Client: The target is the molybdopterin synthase sulfur carrier subunit from Thalassotalea agarivorans: MVTIRFFAALKEQLDCSSLTIDKTDISDIAALKAHLVDVNPHWKEALLNNALLASVNHQMVNEQCAIKQGDEVAFFPPVTGG

The starting nanobody, numbered sequentially along its chain, is: QVQLVESGGGLVQAGGSLRLSCAASESLSNFIHIGWFRQAPGPEREFVATILTRSGRTYYRNSVKGRFTISRDNAKNTVYLQMNNMKPEDTAVYYCAALKRATSPGSPSRYYWGQGTQVTVSS

Modelled complex:
């Protein structure tokens, strides 16, 4: 089981703050995004944004970061400061 | 425990029509979206159609656009899939699926699936 959280404006855009998935063959963040879009096609634009930020177990990561059972993944909208 | 019960499957000739129903055990407003997936003999389930419960907006797999229509009856907690101009490639087990809204920090959203209804399109 993997837990996913969506923060800030992203959770309002998706109308979803968190979800769990039981699929066991998701290898990394990129594969997780693809799976979420497959099951939630209305999330495609938000989740396939190049500037989307991700963390695994509270550490910021890139899309090639591996995911395993029990991990907590979080997605954050692009930083707009500056 | 969310329960989703599909009905309306069966055998139809190519070009024919069927209407599937999915009765939910609770209010449709408790789901972020509810809709249909299908699985033919072989690989993974594929998305068919869904409806967003707050906005009423619908989404379809490209190969079914214009032939299939998803709709709902909130009073009956039921979602329908009207399938017209059916083709042999539509043959599959059709599953109702819903993403339930989180109700508390300890109860995140999760998917619920029905047990499926067989649809067979003969040529």
């Amino acid at each position: 089981m993997v837990t996913i959280r969506f923060f800030a404006a992203l959770k309002e855009q998706l109308d979803c703050s968190s979800l769990t998935i039981d699929k066991t063959d998701i290898s990394d963040i990129a594969a997780l995004k693809a799976h979420l879009v497959d099951v939630n096609p209305h999330w495609k634009e938000a989740l396939l944004n190049n500037a989307l930020l991700a963390s695994v177990n509270h550490q910021m990561v890139n899309e090639q970061c591996a995911i395993k059972q029990g991990d907590e993944v979080a997605f954050f909208p692009p930083v707009t400061g500056g | 425990q969310v329960q989703l019960v599909e009905s309306g499957g069966g055998l139809v000739q190519a070009g024919g029509s069927l209407r599937l129903s999915c009765a939910a055990s609770e209010s449709l407003s408790n789901f972020i979206h509810i809709g249909w997936f299908r699985q033919a003999p072989g690989p993974e389930r594929e998305f068919v159609a869904t409806i967003l419960t707050r906005s009423g907006r619908t989404y379809y797999r490209n190969s079914v656009k214009g032939r299939f229509t998803i709709s709902r009856d909130n009073a009956k907690n039921t979602v329908y899939l009207q399938m017209n101009n059916m083709k042999p490639e539509d043959t599959a087990v059709y599953y109702c699926a819903a993403l339930k809204r989180a109700t508390s920090p300890g109860s995140p959203s999760r998917y619920y699936w029905g047990q499926g209804t067989q649809v067979t399109v003969s040529s």

Consultant: All structures and binding effects discussed here are predicted by computation, not measured.

Client: The first round is L99R/S109P, in CDR3. Leu99 rests on target Trp43, while Ser109 touches target Leu19 and pairs backbone to backbone with Ser18 and Thr20. What happens?

Consultant: The pair is computed to be strongly unfavorable, with no reliable binding pose. Proline lacks the backbone NH used in strand pairing, and arginine puts charge into a nonpolar contact, so either could be responsible.

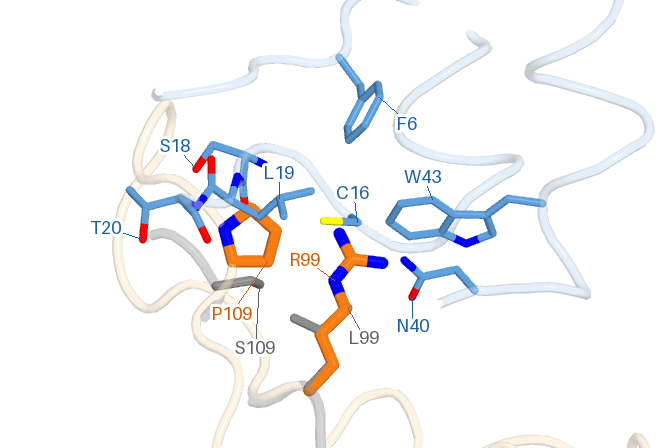
L99R/S109P is overlaid on the earlier pose near target Ser18, Thr20 and Trp43, with old side chains gray, new ones orange and target residues blue. These views use one predicted model apiece and draw its polar contacts as dashes; the text counts only contacts that most of the models share.

Client: What about Y59I/L99V? Tyr59 in CDR2 lies against target His42, and Leu99 against target Trp43.

Consultant: This is computed to be unfavorable, so the starting design remains the current lead. Ile59 still meets His42, but Val99 loses Trp43 and only grazes target Leu19 and Asn40. Valine may be too short.

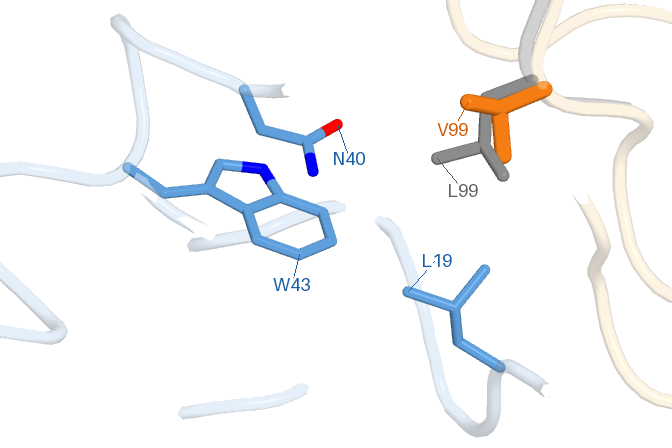
L99V is shown with target Leu19, Asn40 and Trp43.

Client: And Y111I? This CDR3 tyrosine touches target Leu19 and Val39 and hydrogen-bonds to Asn40.

Consultant: It is computed to be favorable and becomes the current lead. Ile111 keeps only the Val39 contact, while binder Arg110 gains a hydrogen bond to target Thr20. A smaller aliphatic group probably fits better beside Val39, even without the Asn40 bond.

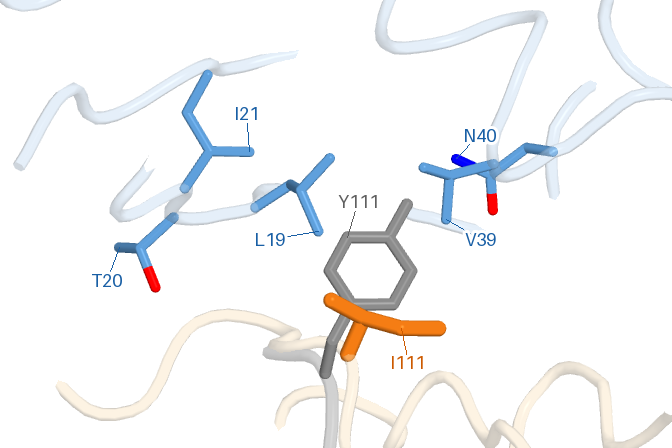
Y111I appears with target Leu19, Thr20, Val39 and Asn40.

Client: How does L52N/A102H fare? Leu52 in CDR2 sits on target His42, and Ala102 in CDR3 just brushes target Ser17 and Ser18.

Consultant: It is computed to be highly unfavorable, and no dependable pose emerges. Asparagine may weaken the nonpolar packing, or histidine may crowd the start of the target strand.

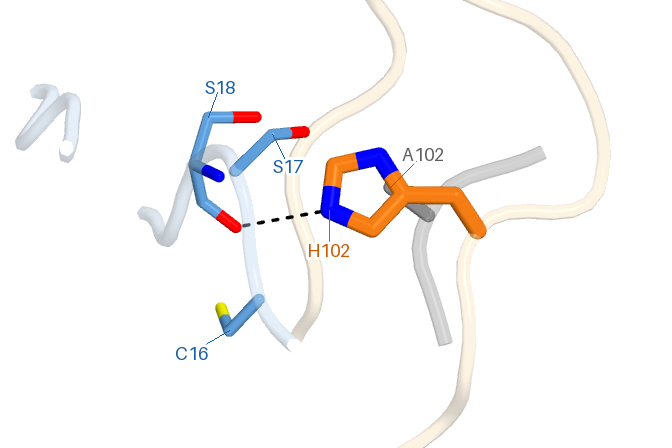
A102H is drawn beside target Cys16, Ser17 and Ser18.

Client: Next is I32N/S109T. Ile32 in CDR1 touches target Cys16, and Ser109 pairs with the target strand at Ser18 and Thr20.

Consultant: Together they are computed to be favorable, and both carry forward. Asn32 hydrogen-bonds to target His42 and the backbone of Leu14 and Asp15. Thr109 preserves the pairing and Leu19 contact but drops an additional bond to Ser18, and binder Arg110 loses its Thr20 bond. An amide satisfying the target's polar backbone is a plausible benefit, though neither mutation is tested alone.

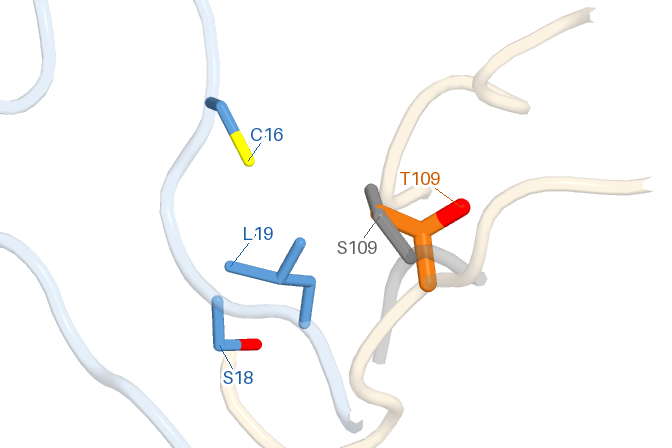
S109T is shown near target Cys16, Ser18 and Leu19.

Client: What of N32D/R110N? Asn32 makes those hydrogen bonds, and Arg110 forms a salt bridge with target Asp22.

Consultant: That combination is computed to be strongly unfavorable, leaving the pose uncertain. Aspartate cannot donate hydrogen bonds as the amide does and may repel target Asp15. Asn110 also removes the charge that complements Asp22, so both may contribute.

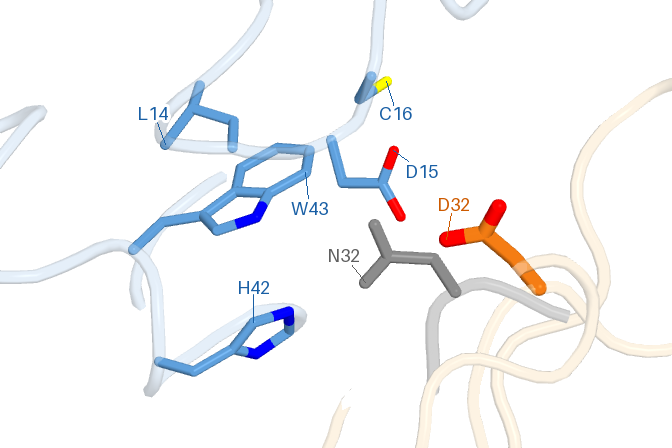
N32D appears among target Leu14, Asp15, Cys16 and His42.

Client: Then R54T/S107E? Arg54 in CDR2 forms a salt bridge with target Asp15, and Ser107 in CDR3 skims target Ser18.

Consultant: The result is computed to be roughly neutral, and the current lead stays. Thr54 hardly reaches Asp15, and Glu107 still only skims Ser18. Hydrogen bonds appear from the backbones of binder Gly106 and Thr109 to target Arg5 and Thr20, respectively. The salt bridge seems dispensable, perhaps because binder Arg101 also pairs with Asp15.

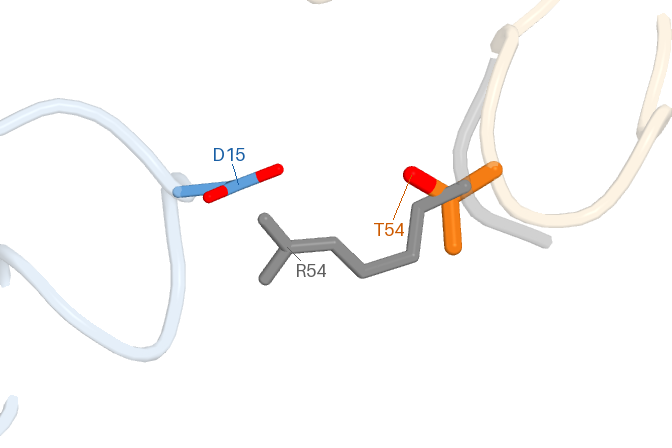
R54T is drawn with target Asp15.

Client: How about H33Y/L52I? Both old residues lean on target His42, and His33 in CDR1 also hydrogen-bonds to target Asn40.

Consultant: This round is computed to be markedly unfavorable. Both new residues keep those contacts, Tyr33 adds a bond to the backbone of target Val39, and the binder's Gly106 and Thr109 bonds appear again. However, binder Asn32 loses its bond to His42. The larger ring might disturb that arrangement, but the contacts do not readily explain so large a drop.

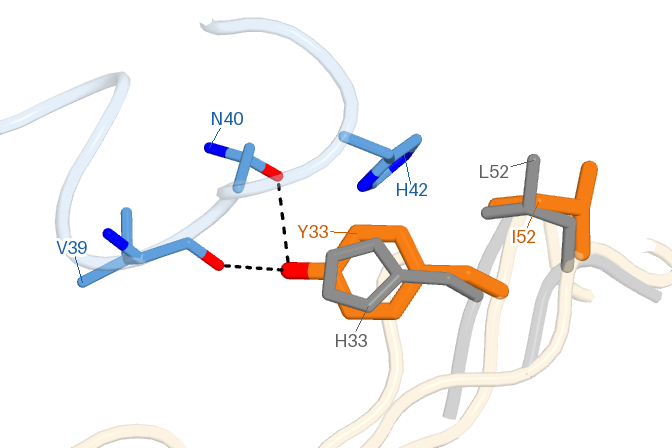
H33Y/L52I is shown with target Val39, Asn40 and His42.

Client: What does Y59F/P105N do? Tyr59 touches target His42, and the backbone of Pro105 in CDR3 hydrogen-bonds to target Arg5.

Consultant: It is computed to make little difference and is not kept. Phe59 still lies against His42, suggesting that the hydroxyl adds little. Asn105 has no lasting target contact.

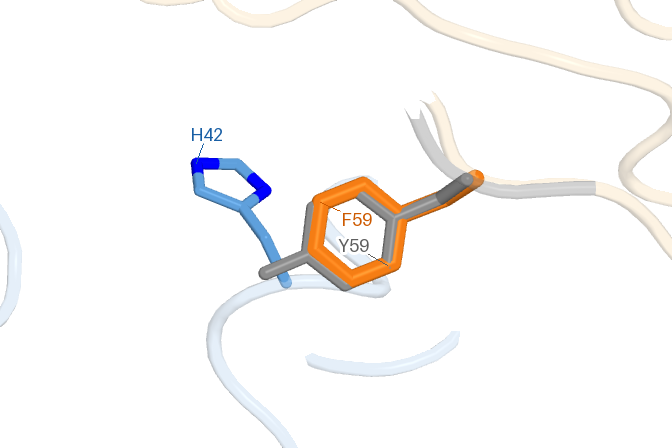
Y59F appears beside target His42.

Client: And L52I alone, changing the leucine that rests on target His42?

Consultant: Predicted binding is essentially unchanged, so Leu52 stays. Isoleucine, similarly sized and nonpolar, keeps the contact. This points to H33Y, alone or in combination with L52I, as the source of their earlier penalty.

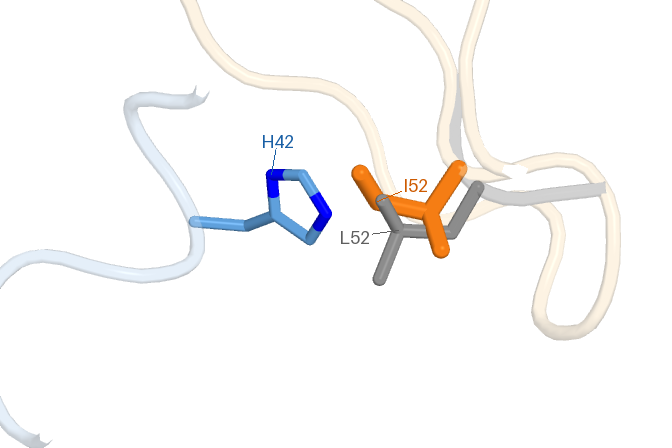
L52I is drawn with target His42.

Client: What about P105I, at the proline whose backbone bonds to target Arg5?

Consultant: It is computed to be about neutral and is left out. Ile105 makes no persistent contact. Since asparagine behaves similarly, the Arg5 bond probably contributes little.

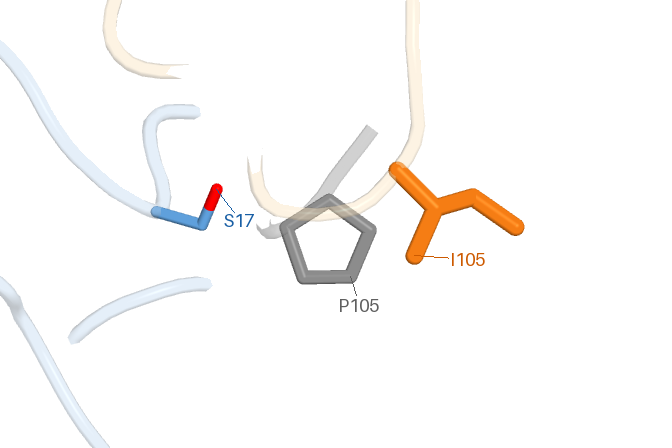
P105I is shown near target Ser17.

Client: Next comes L99F/S104V, in CDR3. Leu99 contacts target Trp43, while Ser104 only grazes target Ser17.

Consultant: These are computed to be severely unfavorable, without a trustworthy pose. Phenylalanine may be too bulky beside Trp43. With the arginine and valine results, that suggests a preference for leucine, although each variant carries a second mutation.

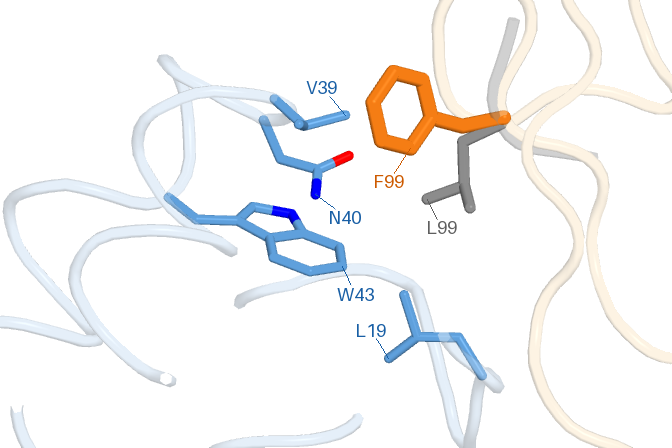
L99F is overlaid on the earlier pose near target Leu19, Val39, Asn40 and Trp43.

Client: How does R54L/I111Y turn out? Arg54 pairs with target Asp15, and Ile111 sits against target Val39.

Consultant: It is computed to be strongly unfavorable. Leu54 has no stable contact, Tyr111 still touches Val39, and binder Arg110 loses target Asp22. Framework Glu44 gains a salt bridge to target Lys23 but nears the like-charged Asp25, and binder Tyr59 meets target Pro41, suggesting a shifted pose. Restoring tyrosine probably undoes the earlier gain, and leucine near an acidic residue may add a cost.

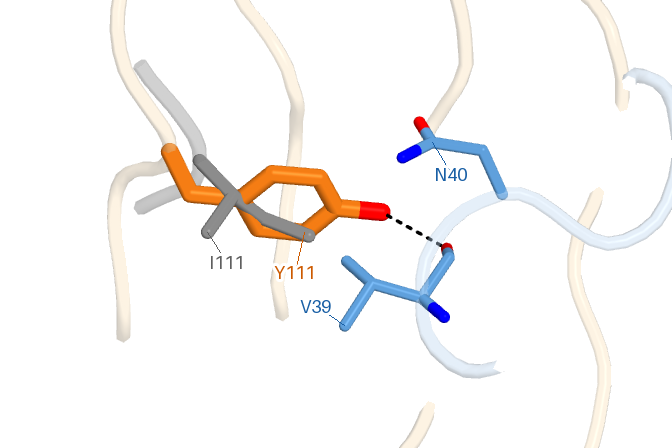
I111Y appears with target Val39 and Asn40.

Client: And P108T/I111V? Pro108 in CDR3 lies along target Ser18, Leu19 and Thr20, and Ile111 touches target Val39.

Consultant: The pair is computed to be favorable and joins the current lead. Thr108 hydrogen-bonds to Ser18 and the Leu19 backbone, while Val111 retains Val39. Binder Leu99 now also reaches Leu19, and binder Thr109 trades its Ser18 backbone pairing for another bond to Thr20. A small hydroxyl side chain plausibly suits this strand edge, though valine may share the credit.

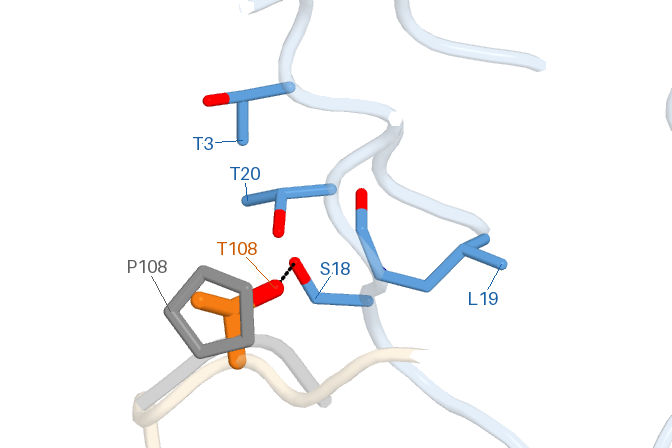
P108T is drawn alongside target Ser18, Leu19 and Thr20.

Client: What happens with T108Y/R110Y? Thr108 bonds to that strand, and Arg110 pairs with target Asp22.

Consultant: The change is computed to be highly unfavorable. Tyr108 spreads over target Thr3, Arg5, Ser18 and Leu19, bonding to Arg5, and Tyr110 rests on target Thr20. Despite other added contacts, the salt bridge and threonine's hydrogen bonds disappear, as do the recent gains at binder Leu99 and Thr109. Aromatic bulk seems a poor substitute for them.

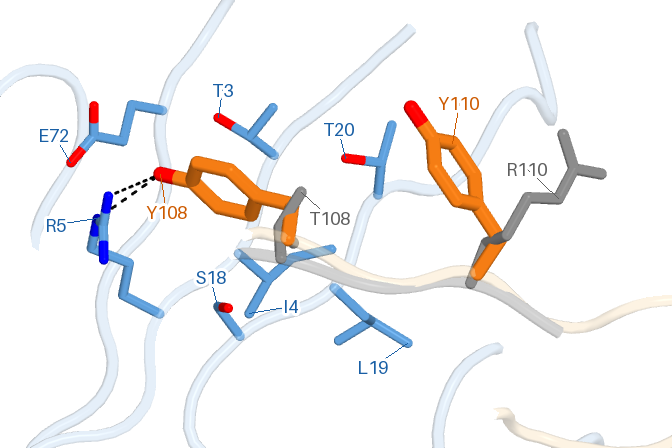
T108Y/R110Y is shown with target Thr3, Arg5, Ser18, Leu19 and Thr20.

Client: How about N32H/L52H? Asn32 hydrogen-bonds to target Leu14, Asp15 and His42, and Leu52 touches that same histidine.

Consultant: This is computed to be strongly unfavorable, and the nanobody cannot be placed with confidence. The rings may crowd His42, or binder His32 may miss the amide's bonding geometry.

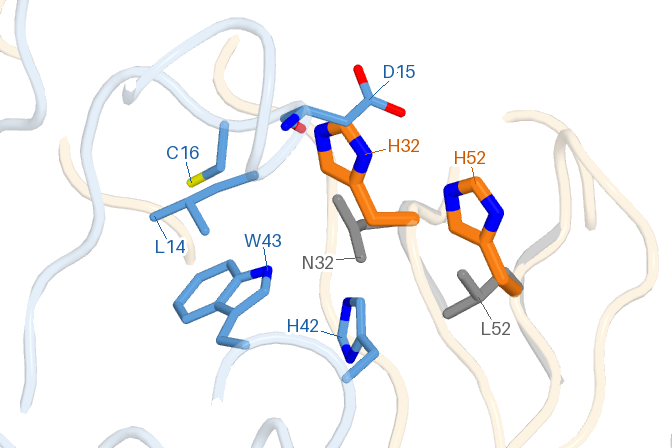
N32H/L52H is overlaid on the earlier pose near target Leu14, Asp15 and His42.

Client: Which design is best overall?

Consultant: It carries I32N/P108T/S109T/Y111V and is computed to be far more favorable than the start, with a confidently predicted interface: QVQLVESGGGLVQAGGSLRLSCAASESLSNFNHIGWFRQAPGPEREFVATILTRSGRTYYRNSVKGRFTISRDNAKNTVYLQMNNMKPEDTAVYYCAALKRATSPGSTTRVYWGQGTQVTVSS

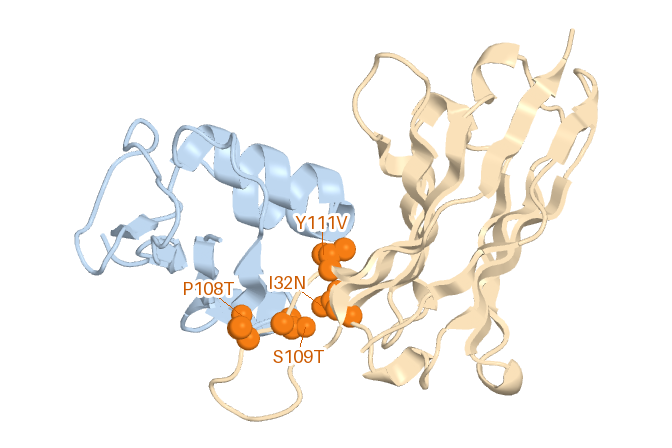
The final complex shows the target in pale blue and the binder in pale orange, with side chains that differ from the start as orange spheres.

Client: So what does this target want from a binder?

Consultant: The predictions favor a CDR3 that pairs with the target's Ser18 to Thr20 strand, with threonines at binder positions 108 and 109. They favor modest aliphatic groups nearby: Leu99 against target Leu19 and Trp43, and valine or isoleucine at 111 against target Val39.

Around target His42, the preferred binder offers a neutral amide at 32, histidine at 33, leucine or isoleucine at 52, and tyrosine or phenylalanine at 59. Binder Arg110 appears worth keeping opposite target Asp22, while Pro105 and perhaps Arg54 are more replaceable. Binder Phe37, Phe47 and Arg101 contact target Val39, Pro41 and Asp15, respectively, but are never varied.

The predictions argue against tyrosine at binder positions 33 and 111. More tentatively, because the mutations come in pairs, they disfavor proline at 109, tyrosine at 108, aspartate or histidine at 32, polar residues at 52, and replacing Leu99 or Arg110.